A lysine on one of the target's helices was the most distinctive residue of the site, with residues from two of the binder's loops gathered around it. The target was a MoaD/ThiS family protein from Deltaproteobacteria bacterium, and the binder a 121-residue nanobody. All structures, and every gain, loss or tie described here, were computed rather than measured.

Target sequence: MAIKIKALQPLSEKIGGNKLEMDWSGGTLGDLLSSLIKKNGPELEKELTGEDGSFAYLVSINGKVKRDISAPIQDGDEIFFFTPLGGG

Starting nanobody: QVQLVESGGGLVQAGGSLRLSCAASGFDFRIGLFYWYRQAPGKEREWVAAIDSRDDDPRYADSVKGRFTISRDNAKNTVYLQMNSLKPEDTAVYYCNVLLILPELQRRKYWGQGTQVTVSA

The two are predicted to dock like this:
């Protein structure tokens, strides 16, 4: 089972590409964020969060922005990380 | 209050083994991304191993791969570090750390007090 992760620079450099496929055994947005940090190490954590721990990115699941870390992520979902200013 | 309490450190001969424990409380253990870090005298703290509540896909620093195993027991809210084939260069204070992603998309990190591991030649 798998999900697709999309991102733009600079985040894409920290996760291994603009588009990547990731094995997924089920879980929430919070689980995905923790898993990405575990897999990619502290440089990804520093990119995703500021010193105060607030997230610098918005996340969409299948094109819908999600702010709830309990949001489920299912097989085949497309997860896009972006910034409010990056679409500018 | 989030608390992490390490135990199991001590003095051991090179080639020996130790098992460290990190007892966690004050948060939902299942959402924690757990690390073991270590800090040798005069050196910066470095991560050693990581585990989360998912897929049993632990991660290790190259210096410990094949010798150390991180694991967890959800029923006891405890993370372990099994250290085998210990070398003098493994001598350090070992710290348990948890990273939490909280409902407001807030990242928090918490540290234990550390436990000393000393490996004699």
């Amino acid at each position: 089972m798998a999900i697709k992760i999309k991102a733009l620079q600079p985040l894409s450099e920290k996760i291994g590409g603009n588009k990547l496929e990731m094995d997924w055994s089920g879980g929430t947005l919070g689980d995905l964020l923790s898993s990405l940090i575990k897999k990619n190490g502290p440089e990804l954590e520093k990119e995703l969060t500021g010193e105060d721990g607030s997230f610098a990115y918005l996340v969409s699941i299948n094109g819908k922005v999600k702010r709830d870390i309990s949001a489920p992520i299912q097989d085949g979902d497309e997860i896009f990380f972006f910034t409010p200013l990056g679409g500018g | 209050q989030v608390q992490l309490v390490e135990s199991g450190g001590g003095l051991v001969q090179a080639g020996g083994s130790l098992r460290l424990s990190c007892a966690a409380s004050g948060f939902d253990f299942r959402i924690g991304l757990f690390y073991w870090y270590r800090q040798a005298p005069g050196k910066e703290r470095e991560w050693v191993a990581a585990i989360d509540s998912r897929d049993d896909d632990p991660r290790y620093a190259d210096s410990v791969k094949g010798r150390f195993t991180i694991s967890r027991d959800n029923a006891k809210n405890t993370v372990y570090l099994q250290m085998n084939s210990l070398k003098p260069e493994d001598t350090a204070v070992y710290y348990c750390n948890v990273l939490l992603i909280l409902p407001e998309l807030q990242r928090r990190k918490y540290w234990g007090q550390g436990t000393q591991v000393t490996v004699s030649a």

Numbering is sequential along each chain rather than by an antibody scheme. At the start, the binder's CDR1 and CDR2 met that lysine, Lys38, while CDR3 reached the target's Glu45 and the loop bearing Phe55. Each variant was made from, and compared with, the best design so far, called the incumbent.

## Variant 1

The variant with Leu99→Phe and Arg108→Lys, both in CDR3, showed greatly reduced predicted binding. Leu99 had rested against the target's Ile37 and Glu45, while Arg108 had only grazed the target's Asp52 and Gly53. The variant could not be placed reliably on the target, so neither change could be singled out.

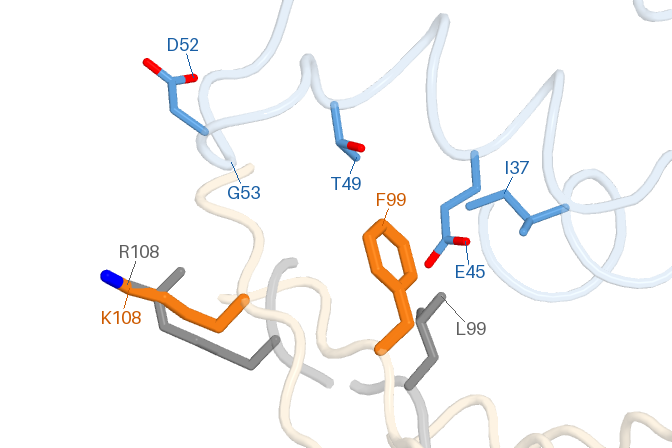
Leu99→Phe and Arg108→Lys near the target's Ile37, Glu45, Asp52 and Gly53, with old side chains in gray, new ones in orange and target residues in blue. The close-ups each come from a single predicted structure, whose polar contacts are dashed; the discussion ignores those that don't recur across predictions.

## Variant 2

The model suggested that Lys109→Arg, in CDR3, left affinity lower than before. Arginine kept the salt bridge to the target's Glu45 but not lysine's close packing against it. The binder's Gln106 and Arg107 also lost contacts with the target's Gly50, Gly53 and Ser54, so the bulkier charged group may have unsettled the loop.

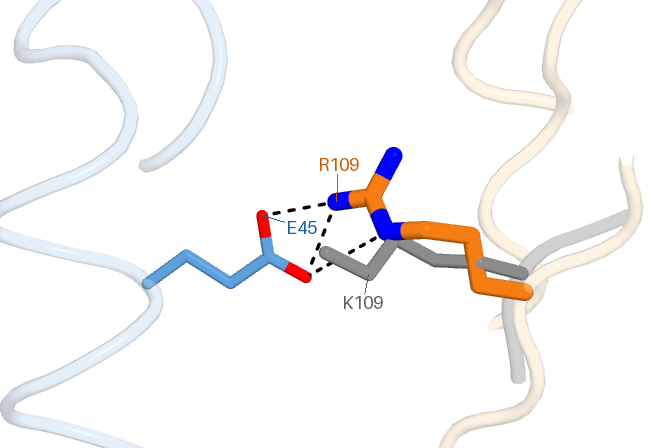
Lys109→Arg beside the target's Glu45.

## Variant 3

The short version for Leu105→Met, in CDR3: likely better binding. Leucine had touched the target's Phe55 and Ile69. Methionine kept both and added the target's Leu33 and Arg67, although this model lacked the backbone hydrogen bond to Phe55 and the contact from the binder's Gln106 to Ser54. A longer, more flexible side chain probably fitted this largely hydrophobic patch better. This variant became the incumbent.

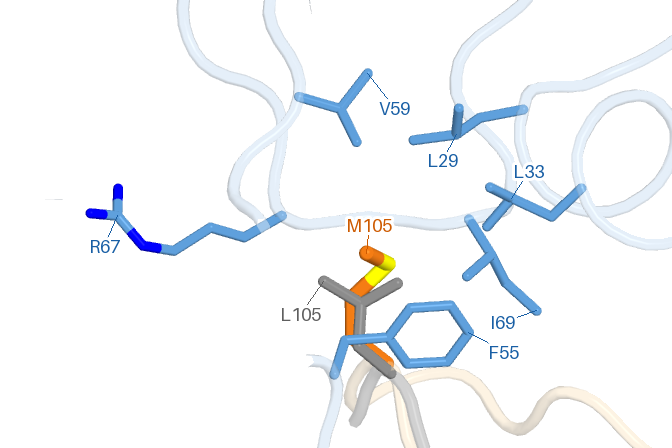
Leu105→Met among the target's Leu33, Phe55, Arg67 and Ile69.

## Variant 4

The variant with Leu99→Phe, Ile101→Pro and Arg107→Leu, all in CDR3, showed improved predicted binding. Phe99 kept leucine's contacts with the target's Ile37 and Glu45. Position 101 traded the target's Leu33, Ser34 and Phe55 for Gly30 and Ile69. Leu107 gave up arginine's salt bridge to Glu45 and hydrogen bonds to Thr49 and Gly50, but nestled against the target's Leu48, Thr49 and Phe55 and kept the backbone bond to Gly53.

Nonpolar packing and a stiffer loop may have outweighed the lost polar contacts, though the credit could not be divided. All three changes were carried forward, and Phe99, also present in variant 1, was evidently acceptable in this company.

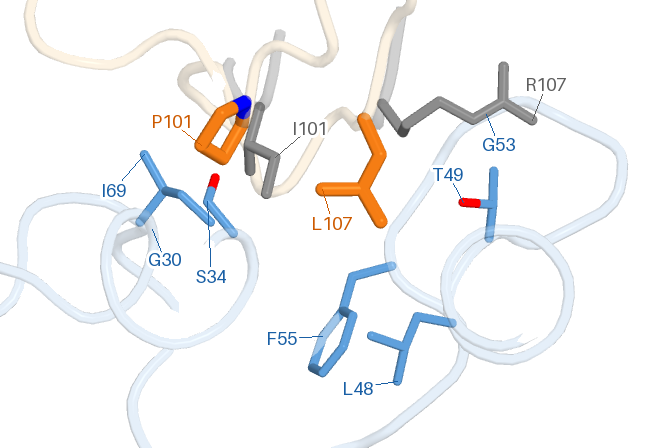
Arg107→Leu and Ile101→Pro with the target's Gly30, Leu48, Thr49, Phe55 and Ile69.

## Variant 5

The model suggested that Ile51→Ser in CDR2, with Leu107→Tyr in CDR3, lowered affinity. Ile51 had only brushed the target's Lys38, and serine made no lasting contact. Tyr107 gained the target's Ser54 and a hydrogen bond to the Gly50 backbone but lost Leu48, while the binder's Met105 let go of Leu29 and Asp68. The ring may have fitted less well, or serine may have weakened the nanobody's own packing.

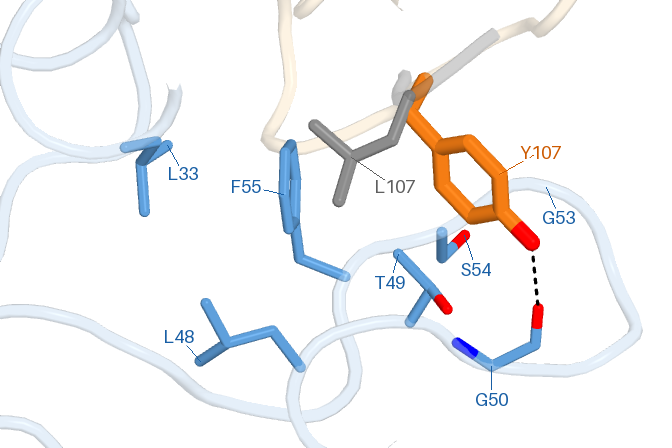
Leu107→Tyr near the target's Leu48, Gly50, Ser54 and Phe55.

## Variant 6

The short version for Arg54→Ile in CDR2 and Phe99→Arg in CDR3: likely much worse binding. Arg54 had lain against the target's Trp24 and hydrogen-bonded to Ser25 and the Gly26 backbone, bonds that an isoleucine side chain cannot make. Arg99 put a charge where phenylalanine had covered the target's Ile37. Either could have hurt, but no dependable complex emerged to show which.

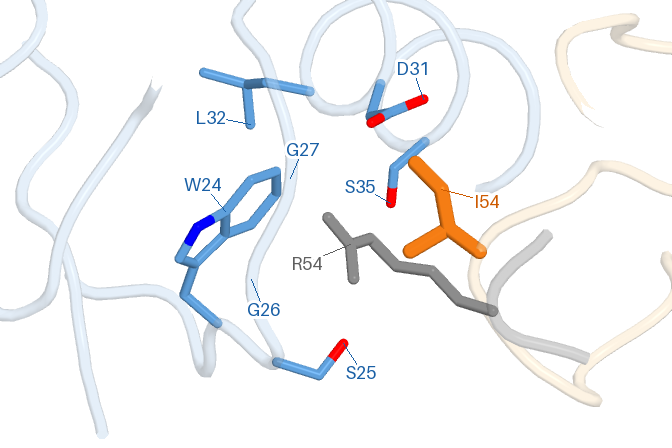
Arg54→Ile near the target's Trp24, Ser25 and Gly26.

## Variant 7

The variant with Tyr35→Lys in CDR1 and Glu104→Gly in CDR3 showed improved binding in the model. Tyr35 had only skimmed the target's Ile37, Lys38 and Pro42, whereas Lys35 formed a salt bridge with Glu45, and the binder's Lys109 lost its own. Phe99 also gained the target's Ser34. Position 104 had no stable contact before or after. The new charge pairing was a plausible cause, but glycine could also have eased the loop's shape. Both changes entered the incumbent.

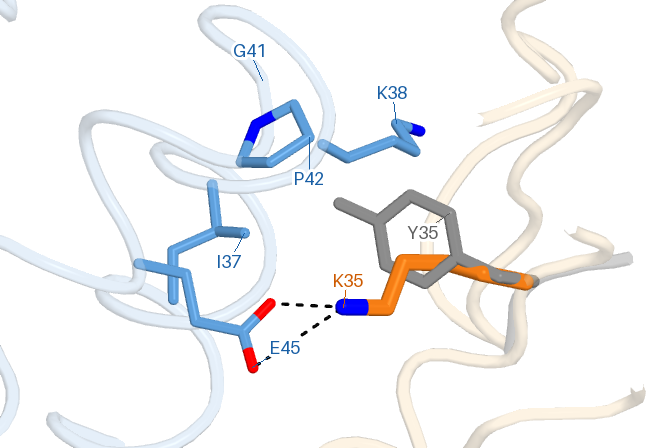
Tyr35→Lys with the target's Ile37, Lys38, Pro42 and Glu45.

## Variant 8

The model suggested that Leu102→Ile, in CDR3, left affinity lower than before. Both side chains made only glancing contact with the target's Ile69, so the contacts did not explain the drop.

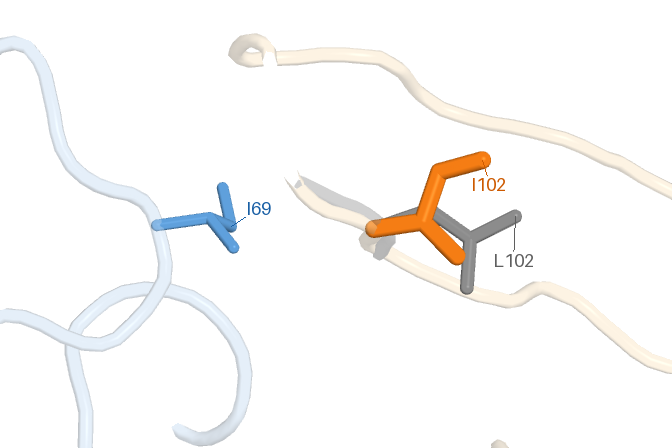
Leu102→Ile beside the target's Ile69.

## Variant 9

The short version for Arg59→Asn in CDR2 and Leu102→Trp in CDR3: likely worse binding. Arg59 had lain along the target's Lys38 and Lys39 and bonded to the Lys39 backbone, despite their like charges. The shorter asparagine touched only Lys38, bonding to its backbone. Trp102 remained marginal to the target's Ile69. Neither removing the repulsion nor restoring the binder's Lys109 bridge to Glu45 was enough to make the pair pay off.

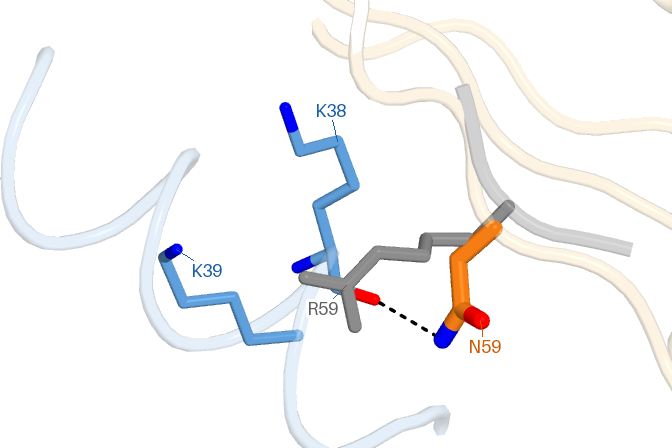
Arg59→Asn beside the target's Lys38 and Lys39.

## Variant 10

The Leu102→Phe variant showed sharply reduced predicted binding. Phenylalanine, like leucine, hardly met the target's Ile69, and the binder's Arg54 even gained a salt bridge to the target's Asp31. The contacts again offered no explanation; leucine may have mattered to the shape of CDR3 itself.

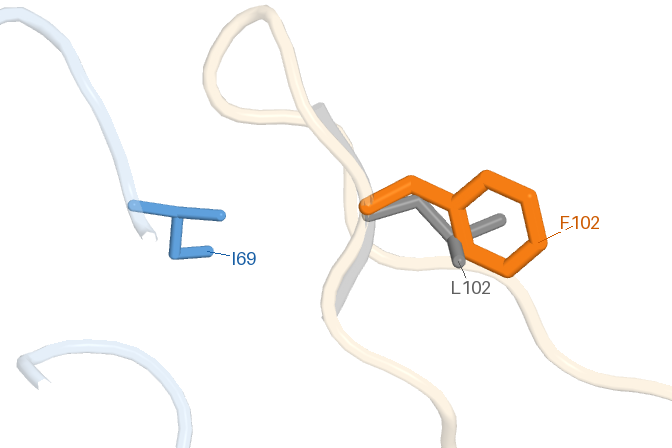
Leu102→Phe beside the target's Ile69.

## Variant 11

The model suggested that Leu107→Ile left affinity far lower than before. Isoleucine still touched the target's Thr49 and Phe55 but lost Leu48 and the backbone hydrogen bond to Gly53. The backbone bond from the binder's Met105 to Phe55, present in the incumbent, went too, as did Gln106's contact with Ser54. Branching next to the backbone probably kept this stretch of CDR3 from lying flush against the target's loop.

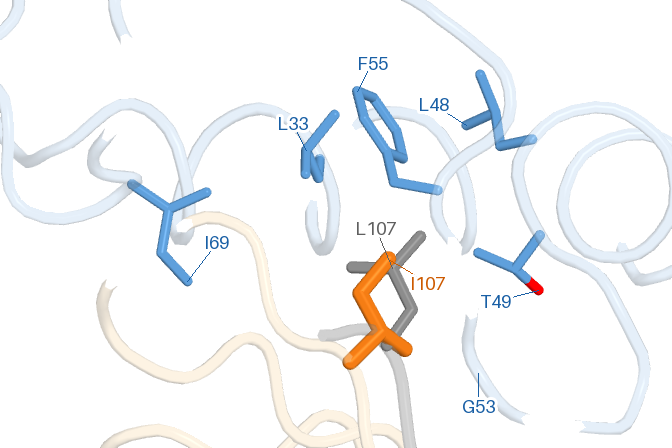
Leu107→Ile among the target's Leu48, Thr49, Gly53 and Phe55.

## Variant 12

The short version for Phe99→Asn and Pro101→Phe: likely much worse binding. Asn99 hydrogen-bonded to the target's Glu45 but gave up phenylalanine's packing against Ser34, Ile37 and Glu45. Phe101 kept proline's partners and added the target's Leu33, Ser34 and Ile37, while the binder's Leu107 lost Thr49. A ring at 101 apparently could not make up for losing both the ring at 99 and proline's rigidity.

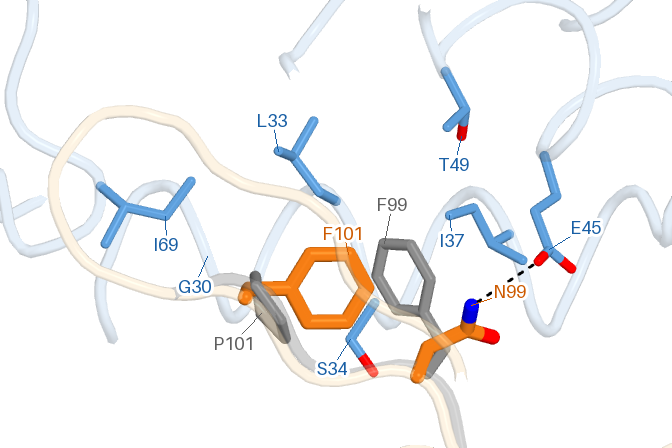
Phe99→Asn and Pro101→Phe near the target's Leu33, Ser34, Ile37 and Glu45.

## Variant 13

The variant with Ile31→Tyr in CDR1, Asp52→Glu in CDR2 and Lys109→Asn in CDR3 showed essentially unchanged predicted binding. Position 31 stayed peripheral, shifting from the target's Ser34 to Asp31. Glu52 preserved the salt bridge to Lys38, reached the target's Ser34 and hydrogen-bonded to Ser35. Asn109 bonded to Glu45, which lysine had only grazed in the incumbent. The added contacts brought no net gain, and the incumbent stayed.

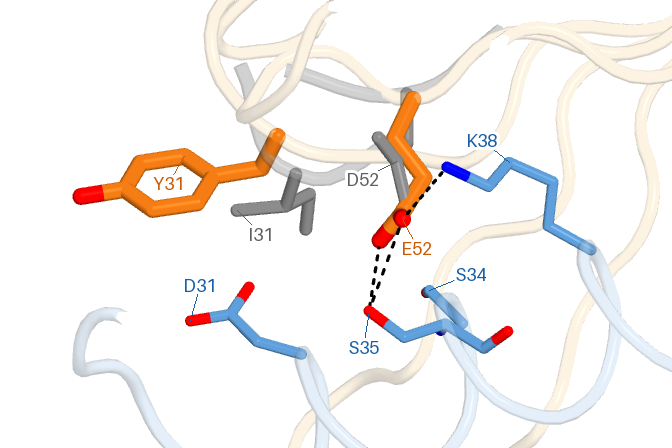
Asp52→Glu and Ile31→Tyr with the target's Asp31, Ser34, Ser35 and Lys38.

## Variant 14

The model suggested that Arg54→Lys, Pro101→Ile and Met105→Leu together lowered affinity. Lys54 formed a salt bridge with the target's Asp31 but lost arginine's hold on Trp24, Ser25 and Gly26. The two CDR3 changes restored starting residues: Ile101 exchanged the target's Gly30 and Ile69 for Leu33 and Ser34, and Leu105 fell short of Leu29 and Asp68. Any of these losses could have contributed.

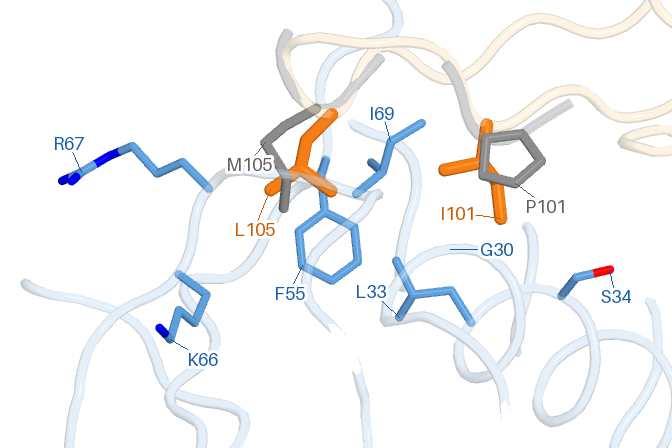
Met105→Leu and Pro101→Ile near the target's Gly30, Leu33, Ser34, Phe55 and Ile69.

## Variant 15

The short version for Arg54→Gly, Pro101→Ile and Met105→Leu: likely much worse binding. Ile101 and Leu105 made the same contacts as in variant 14, but Gly54 kept none of arginine's, and the binder's Arg59 lost its bond to the target's Lys39 backbone. The two variants differed only at position 54, so the steeper fall suggested that a long, positive side chain was valuable there.

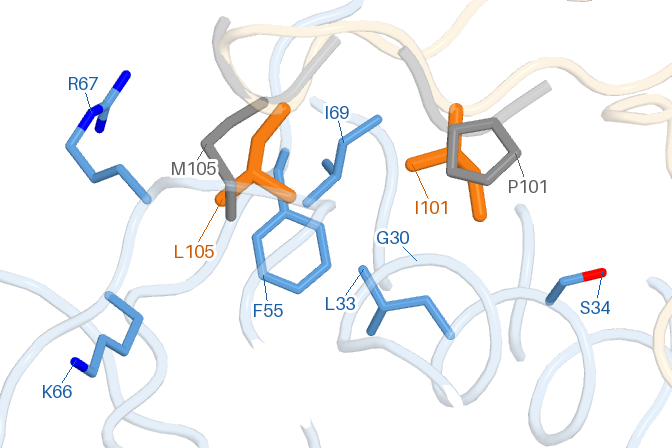
Met105→Leu and Pro101→Ile with the target's Leu33, Ser34, Phe55, Arg67 and Ile69.

## Variant 16

The variant with Leu33→Trp in CDR1, Asp52→Asn in CDR2 and Leu107→Val in CDR3 showed greatly reduced predicted binding. Its placement was too uncertain for contacts to be read. Tryptophan may have crowded the target's Ser34, Ile37 and Lys38, where leucine had sat. Asparagine lacked the charge for the Lys38 salt bridge, and valine shared the branching of isoleucine in variant 11. Their separate costs were unknown.

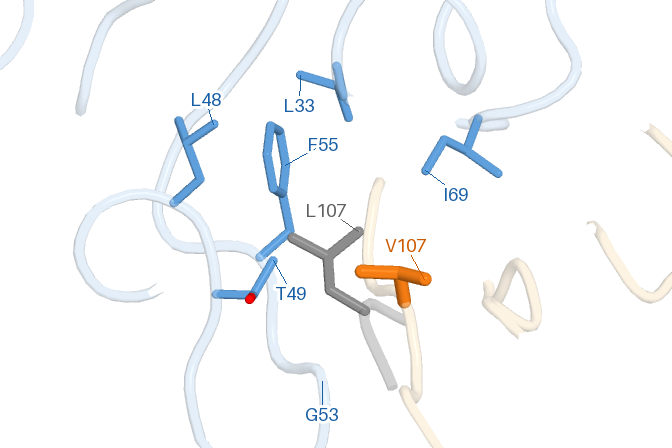
Leu107→Val near the target's Leu48, Thr49, Gly53 and Phe55.

## Variant 17

The model suggested that Lys35→Arg and Phe99→Lys left affinity far lower than before, and it settled on no trustworthy binding arrangement. Lys35 had paired with the target's Glu45, as arginine in principle could. Lys99 replaced the ring against the target's Ser34, Ile37 and Glu45 with another positive charge, which plausibly suited Ile37 poorly, though the two effects could not be separated.

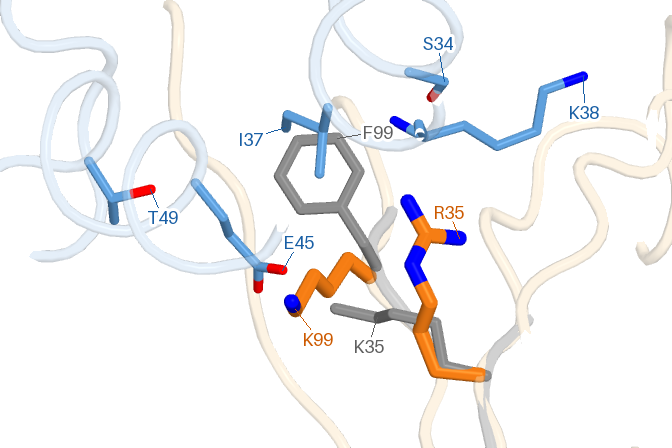
Phe99→Lys and Lys35→Arg, laid onto the incumbent's pose, near the target's Ser34, Ile37 and Glu45.

## The final design

The best design overall was variant 7, which carried Tyr35→Lys, Leu99→Phe, Ile101→Pro, Glu104→Gly, Leu105→Met and Arg107→Leu. It was predicted to bind far better than the starting nanobody, with a confidently modelled interface.

Final sequence: QVQLVESGGGLVQAGGSLRLSCAASGFDFRIGLFKWYRQAPGKEREWVAAIDSRDDDPRYADSVKGRFTISRDNAKNTVYLQMNSLKPEDTAVYYCNVFLPLPGMQLRKYWGQGTQVTVSA

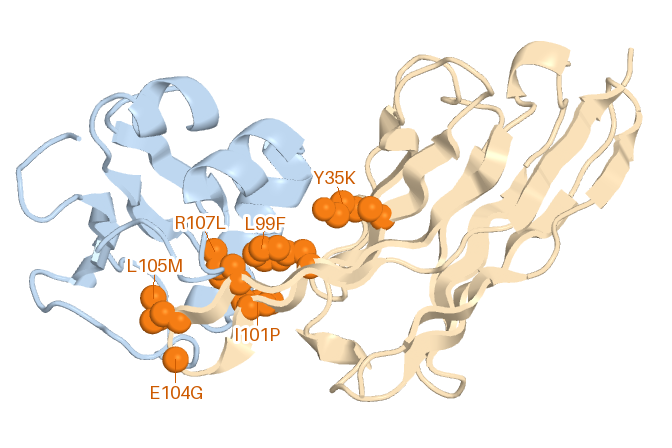
The whole final complex, with the target in pale blue, the binder in pale orange and side chains that differ from the start as orange spheres.

## What the target wants

The predictions favored a largely nonpolar CDR3. Flexible methionine at 105 spread over the target's Leu29, Phe55 and Ile69, and leucine at 107 reached Leu48, with both binder residues making backbone hydrogen bonds to the target's Gly53–Phe55 loop. Phenylalanine at 99 covered the target's Ile37, and proline at 101 met Gly30 and Ile69, although those two were supported only in combination with other changes.

Around this core, the favored design placed leucine at 33 against the target's helix, lysine at 35 opposite Glu45, and acidic residues at 52, 55 and 57 opposite Lys38 and Lys39. Its arginines at 54 and 59 reached the target's Trp24–Gly26 loop and the Lys39 backbone, respectively.

The predictions argued against isoleucine at 107, arginine at 109, glycine at 54 and replacing Leu102, despite its minimal contact with the target. Variants with a polar or charged residue at 99, or with tyrosine or valine at 107, also fared worse, though always alongside other changes. Extra hydrogen bonds or salt bridges did not by themselves signal better predicted binding; the favored design kept CDR3 close against the target's hydrophobic surface and backbone.